The target is a thioredoxin-like fold domain-containing protein from Caldivirga, possibly one domain of it; the binder is a nanobody. The structures and every change in binding described here are predicted, not measured. Residues are numbered sequentially along each chain as shown.

Target sequence: MEVIVITASWDVHLGFIKYHCRRLLRKGIPCEVTMINNNDAKELLIKYGVKNGIIRIPTVLVLSKNGVNVIDVYQLRSL

Starting nanobody, the first incumbent: EVQLVESGGGLVQPGGSLRLSCAASGRTSSIFVMAWFRQAPGQEREFVAGILVRDDFTLYADSVRGRFTNSRDNSKNTLYLQMNSLRAEDTAVYYCAAFRSPGGTVRLIASSFDYWGQGTLVTVSS

Computed backbone of the complex, before any changes:
């Protein structure tokens, strides 16, 4: 299991994201926080975090053998 | 404290092109999102194109993808909409909009936007 969080410097959830991503790393779960101005992050955001004119910032992806799941940012706490 | 002024609307034949401008003034450093909306007679305002200004991330409505292009000049005070391959259904009043939302989910719907221009009419007709 690997976690990718796509966010922006102005995201009010940044503190929450950084705290829980660090917690996941201590548990041996890879967790990356990437900013939308990164070109690879833009592609992921378009694919998983944009629907009908709604851009989800942050977009939280859980990657596993079974594919990619999009979860709510507050679900980071439950991982 | 942010003013938006659209220009560049007019009458154009189907298949033609038009370039809209949105000049922003006032406290523009606080703007996070700028967008174009349009409203045809009897319709709700619909999202056309938007840019997350500080992230240079542009999104288009499906109906205009591949035909319309957002861009900004180096001053970052003017948003442009290049409209190519225009169709009759593109006829609408085009509005520039902006908001300073605190962050999190960005919803490119009319109710999310704090500032609006007065609109510029685009008519696509034979």

### L108E

The L108E mutant puts an acid in the third binding loop (CDR3), and its predicted binding is weaker than the incumbent's, which stays. Leu108 packs on the target's Gly53 and Ile55, and its backbone pairs with that of Gly53. The model finds no reliable placement for Glu108. A likely reason is that a charged side chain is a poor partner for greasy Ile55.

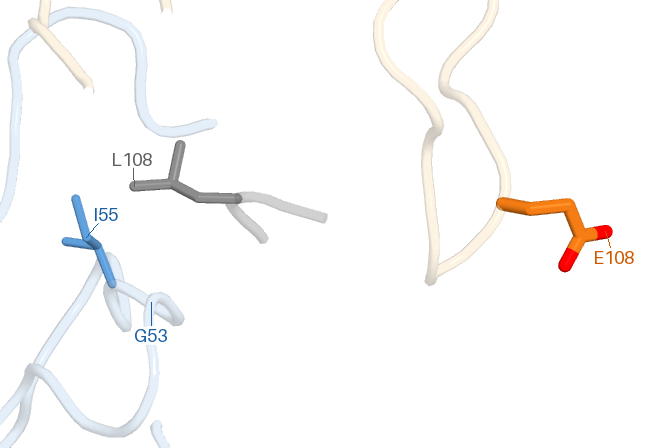
L108E laid onto the incumbent's pose, with the old side chain in gray, the new one in orange and the target's Gly53 and Ile55 in blue. In every panel, a dashed line is a polar contact in that particular model; the text follows the consensus of the predictions, so the two can differ.

### R54E

With R54E, a swap in the second binding loop (CDR2) that reverses a charge, predicted affinity rises by a large margin. This mutant becomes the incumbent. Arg54 only grazes the target's Trp10, and Glu54 makes no lasting contact of its own. The gains appear in CDR3: the backbone of Gly103 now pairs with that of the target's Val12, and Thr105 packs on Arg56. Phe57, in CDR2, loses its packing on Ile36. The contacts at position 54 don't explain the size of the gain.

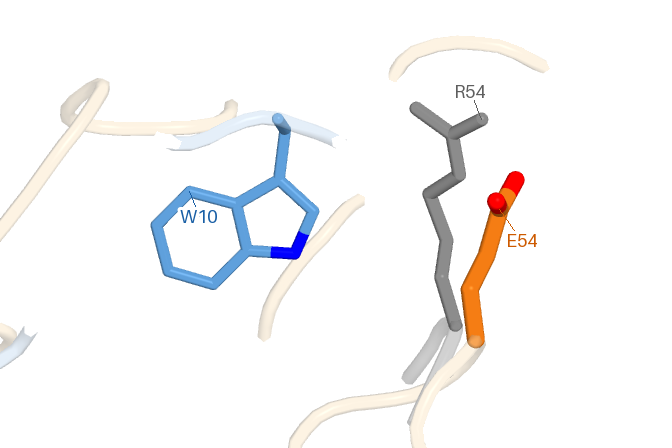
R54E, shown beside the target's Trp10.

### G103L

G103L gives a CDR3 glycine a bulky, greasy side chain, and the swap is predicted to be very harmful; the incumbent holds. Gly103 pairs backbone to backbone with the target's Val12. Leu103 loses that bond and settles on nothing. Nearby, Thr105 gives up its packing on Arg56 and its backbone pairing with Ile57, while Arg107 gains packing on Ile54. The added bulk probably disturbs a stretch that needs to lie close to the target.

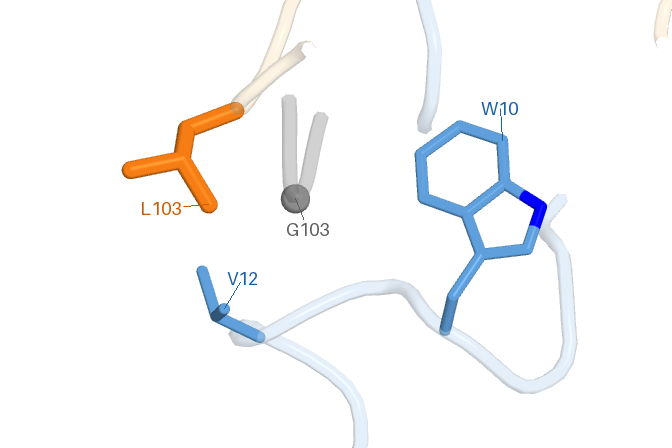
G103L, shown with the target's Trp10 and Val12.

### G104N

One residue along CDR3, G104N adds a polar side chain, and the mutant is far less likely to bind, by the model. It is dropped. Gly104 sits at the edge of the target's Trp10 and Ile57, touching both only lightly. Asn104 has no dependable predicted position. Any side chain here takes up room that glycine leaves free, which may be the trouble.

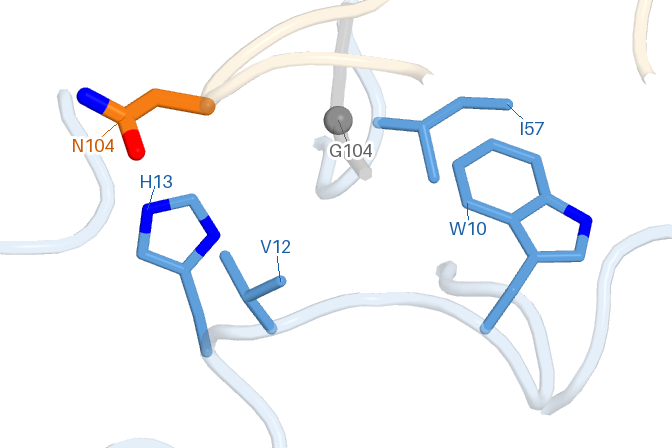
G104N, with the target's Trp10, Val12, His13 and Ile57 drawn.

### T105I

T105I trades a hydroxyl-bearing side chain for a purely greasy one, and predicted affinity falls steeply, so the incumbent stays. In CDR3, Thr105 packs on the target's Arg56, pairs its backbone with that of Ile57, and also uses its side chain to hydrogen-bond the Ile57 backbone. Ile105 is not placed with any confidence. It has no group to make that side-chain bond, a plausible cause of the loss.

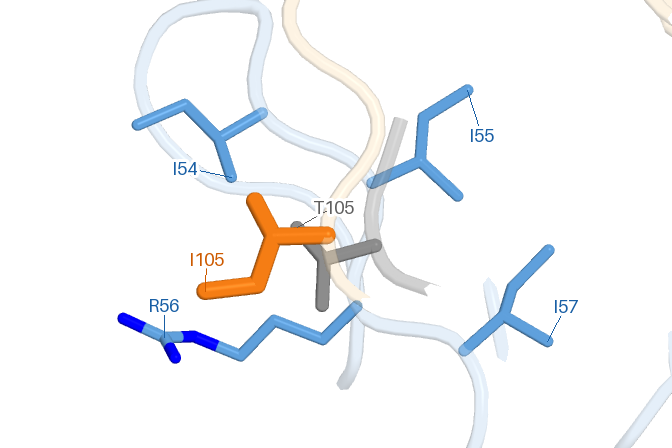
T105I, surrounded by the target's Ile54, Ile55, Arg56 and Ile57.

### D56Y

In CDR2, D56Y replaces a small acid with a large aromatic residue; predicted binding is much weaker, and the swap is not kept. The backbone of Asp56 hydrogen-bonds the target's Lys42, whereas Tyr56 has only slight contact with that lysine. Two CDR3 contacts also go, Gly103 with Val12 and Thr105 with Arg56, though Arg107 picks up Ile54. Losing a negative charge near a positive lysine may contribute.

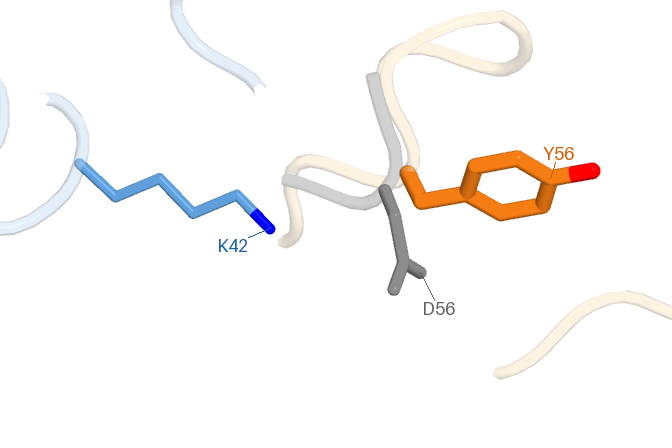
D56Y, shown next to the target's Lys42.

### G104F

G104F returns to the CDR3 glycine, this time with a large aromatic side chain, and is predicted to be severely harmful. The incumbent is unchanged. Gly104's light touches on the target's Trp10 and Ile57 give way to a Phe104 that the model cannot place securely. Polar Asn and greasy Phe share the same result here, which points to bulk rather than polarity as the likely problem.

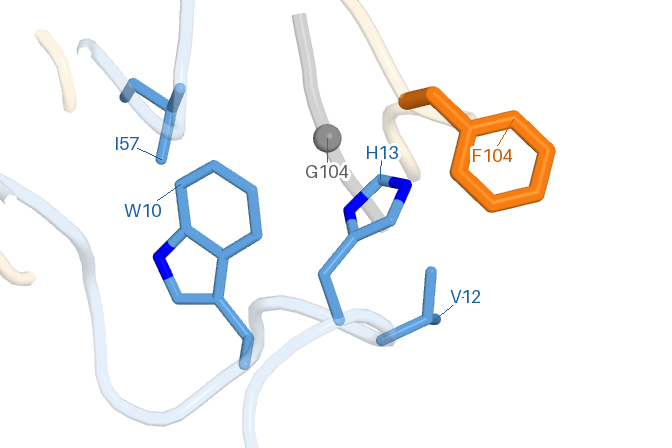
G104F, with the target's Trp10, Val12, His13 and Ile57 drawn.

### L108E, on the current incumbent

L108E now goes into the design that carries Glu54, and this mutant is far less likely to bind, by the model. Leu108 stays. It still packs on the target's Ile55 and pairs its backbone with Gly53, and Glu108 again lacks a trustworthy pose. The same inference applies: a charge is badly matched to a greasy neighbor.

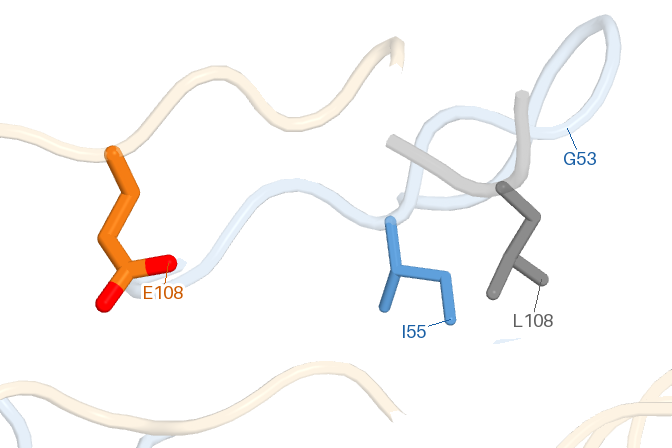
L108E laid onto the pose of the Glu54 design, with the target's Gly53 and Ile55.

### D55L

D55L exchanges a CDR2 acid for a greasy side chain of similar size, and predicted affinity drops sharply; the swap is discarded. Asp55 hydrogen-bonds the target's Trp10 and packs on Ile36. The model has no firm position for Leu55, which cannot make a side-chain hydrogen bond. Losing the acid's polarity and charge is the probable cost.

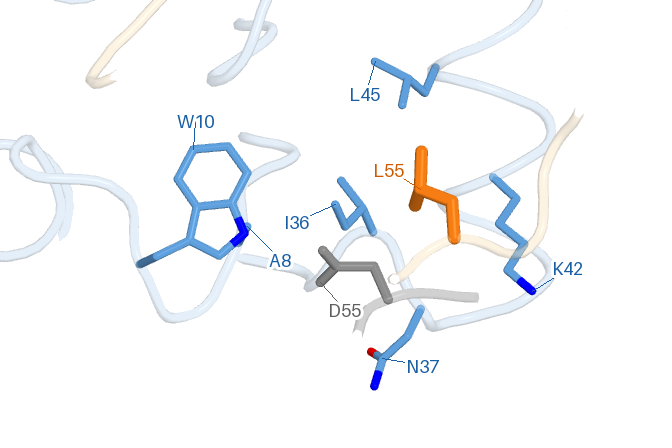
D55L, among the target's Ala8, Trp10, Ile36, Asn37, Lys42 and Leu45.

### T105K

T105K brings a long, positively charged side chain to CDR3, and predicted binding is far weaker, leaving the incumbent in place. Thr105's packing on the target's Arg56 and its two hydrogen bonds to Ile57 are replaced by a Lys105 of uncertain position. Two positive charges side by side, Lys105 and Arg56, would tend to repel. Like Ile, Lys also lacks threonine's small hydroxyl.

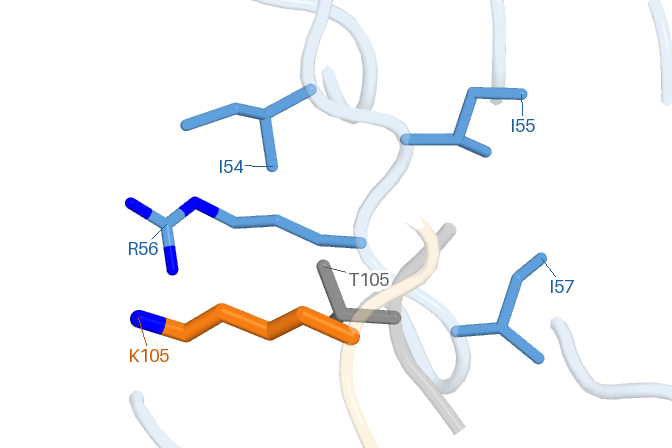
T105K, with the target's Ile54, Ile55, Arg56 and Ile57 drawn.

### D55K

D55K reverses the charge at the CDR2 position that bonds to the target's Trp10, and the model expects great harm from it. Asp55 remains. Its hydrogen bond to Trp10 and packing on Ile36 have no reliable counterpart in Lys55. Leu and Lys differ in nearly everything except that neither is an acid, so the acid itself is probably what matters.

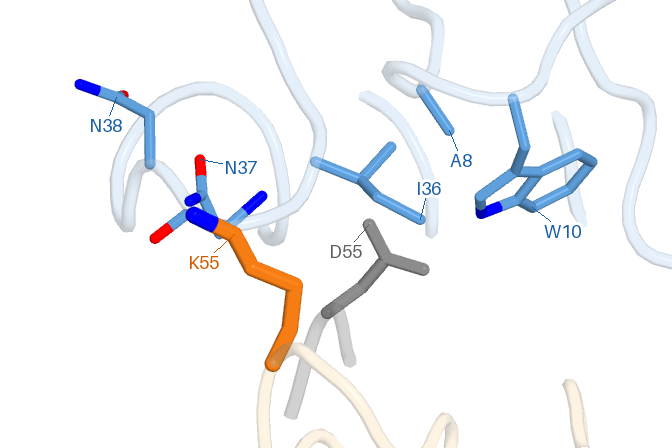
D55K laid onto the incumbent's pose, with the target's Ala8, Trp10, Ile36, Asn37 and Asn38.

### S101F

S101F enlarges a small CDR3 side chain into an aromatic ring, and this mutant is much less likely to bind, by the model. The incumbent carries on. Ser101 lies at the margin of the target's Trp10 with little contact. Phe101 might be expected to suit an aromatic neighbor, yet it gains no dependable position. Its size may be the obstacle, but the contacts don't settle the matter.

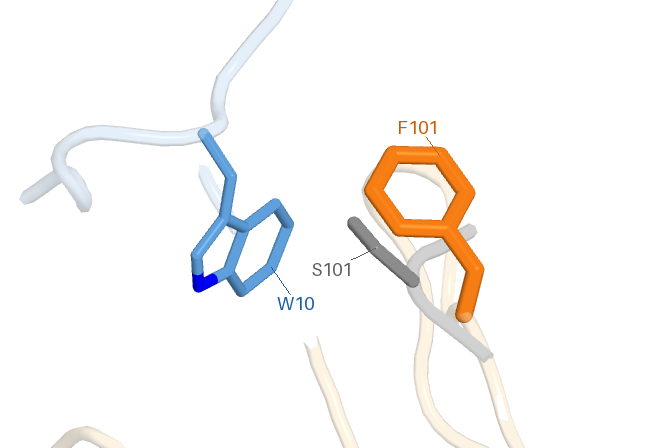
S101F, shown near the target's Trp10.

### L59K

L59K puts a positive charge at a greasy CDR2 position, and predicted affinity falls heavily; the swap goes no further. Leu59 packs on the target's Val50 and Ile55. Lys59 has no confident placement against them. A charged group gains little from two greasy neighbors, a likely reason for the loss.

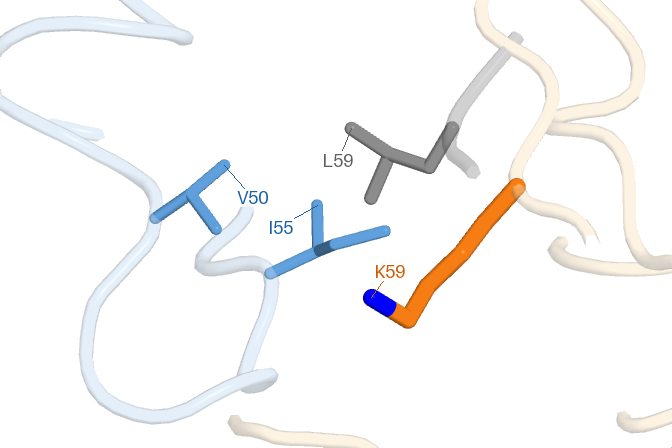
L59K, facing the target's Val50 and Ile55.

### L108D

L108D tests the shorter acid at this CDR3 position, and it too is predicted to be very harmful, so Leu108 is retained. The packing on the target's Ile55 and the backbone pairing with Gly53 are not reliably replaced by Asp108. As with Glu, the charge is the probable fault, and shortening the side chain doesn't rescue it.

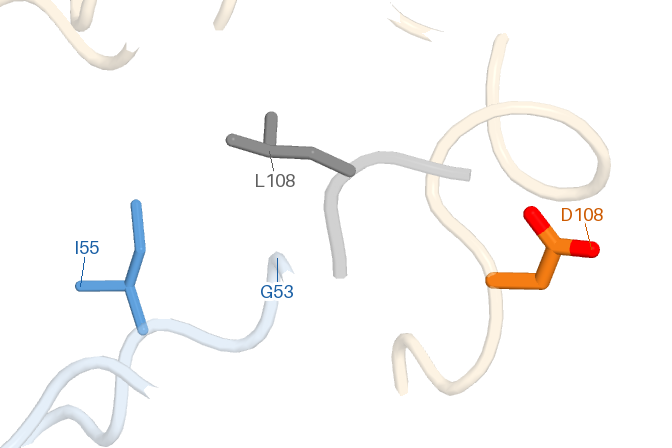
L108D laid onto the incumbent's pose, with the target's Gly53 and Ile55.

### D56S

D56S keeps the CDR2 side chain small and polar but removes its charge, and predicted binding is far weaker. The incumbent survives. Where Asp56 has a backbone hydrogen bond to the target's Lys42, Ser56 makes only marginal contact. Gly103's pairing with Val12 and Thr105's packing on Arg56 disappear as well. Since Ser is no larger than Asp, bulk cannot be the whole story with Tyr; the missing negative charge is a reason that fits both.

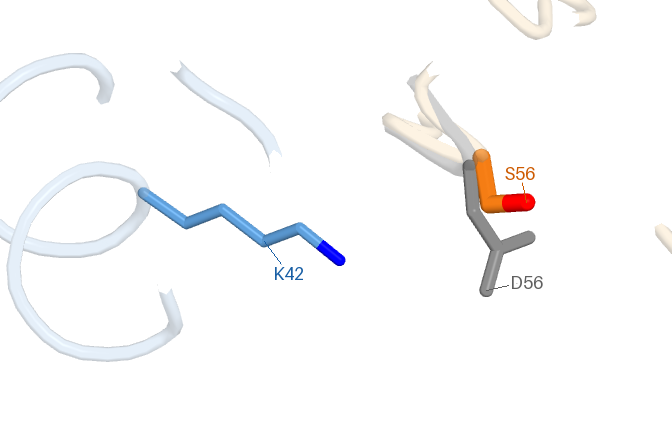
D56S, shown next to the target's Lys42.

### T105W

T105W places the largest aromatic side chain in the middle of CDR3, and the mutant is far less likely to bind, by the model; Thr105 stays. Its packing on the target's Arg56 and its bonds to Ile57 are lost to a Trp105 without a settled pose. Ile, Lys and Trp all lack threonine's small hydroxyl, which remains the simplest shared explanation.

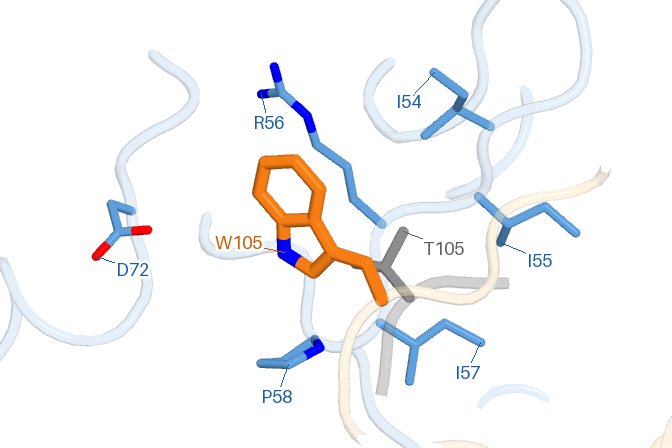
T105W, with the target's Ile54, Ile55, Arg56, Ile57, Pro58 and Asp72 drawn.

### D55E

D55E keeps the acid in CDR2 and lengthens it slightly, and predicted binding is stronger; the mutant becomes the incumbent. Glu55 retains the hydrogen bond to the target's Trp10 and the packing on Ile36, while adding packing on Trp10 and a backbone hydrogen bond to Lys42. Around it, the backbone of Glu54 bonds to Asn37, and Phe57 packs on Ile36 and Val50. The longer side chain probably covers Trp10 better without giving up the charge.

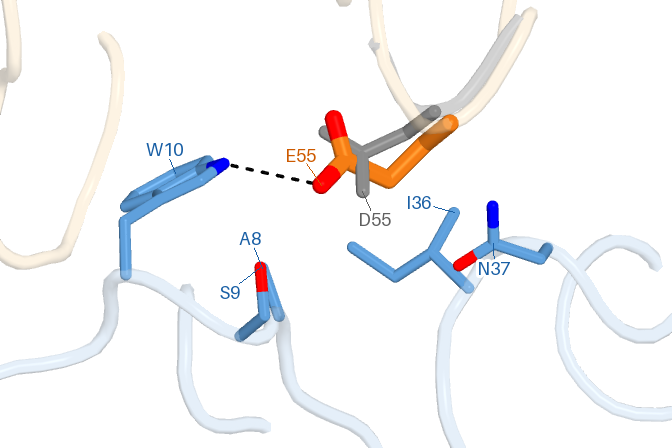
D55E, among the target's Ala8, Ser9, Trp10, Ile36 and Asn37.

### What this target wants from a binder

The best design overall is the last incumbent, which carries R54E/D55E and is predicted to bind far better than the starting nanobody.

Final nanobody: EVQLVESGGGLVQPGGSLRLSCAASGRTSSIFVMAWFRQAPGQEREFVAGILVEEDFTLYADSVRGRFTNSRDNSKNTLYLQMNSLRAEDTAVYYCAAFRSPGGTVRLIASSFDYWGQGTLVTVSS

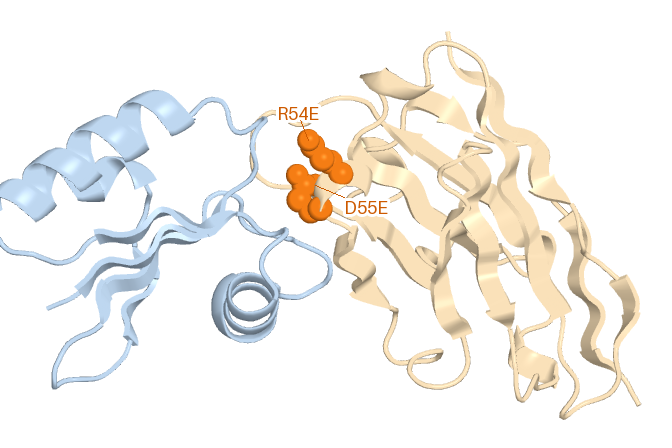
The whole final complex, target in pale blue and binder in pale orange, with Glu54 and Glu55 as orange spheres.

In CDR2, the predictions favor an acid at position 55, beside the target's Trp10 and Ile36: Glu does better than Asp, while Leu and Lys do far worse. They favor Asp at 56, near Lys42, over Tyr or Ser. Glu is strongly preferred to Arg at 54, though its contacts leave the reason open. Position 59 calls for a greasy side chain against Val50 and Ile55, and Lys fails there. Phe57 packs across much of the same greasy surface, but no swap tests it.

In CDR3, the predictions favor leaving Gly103 and Gly104 without side chains, Thr105 with its small hydroxyl near Ile57, and Leu108 greasy against Ile55. Ser101 is better left small than turned into Phe, the only alternative tried.

What to avoid, then, is charge facing Val50 and Ile55, loss of the acids near Trp10 and Lys42, and added bulk at the CDR3 glycines. These lessons reach only as far as the swaps tried, and whether any of these designs truly binds is unknown.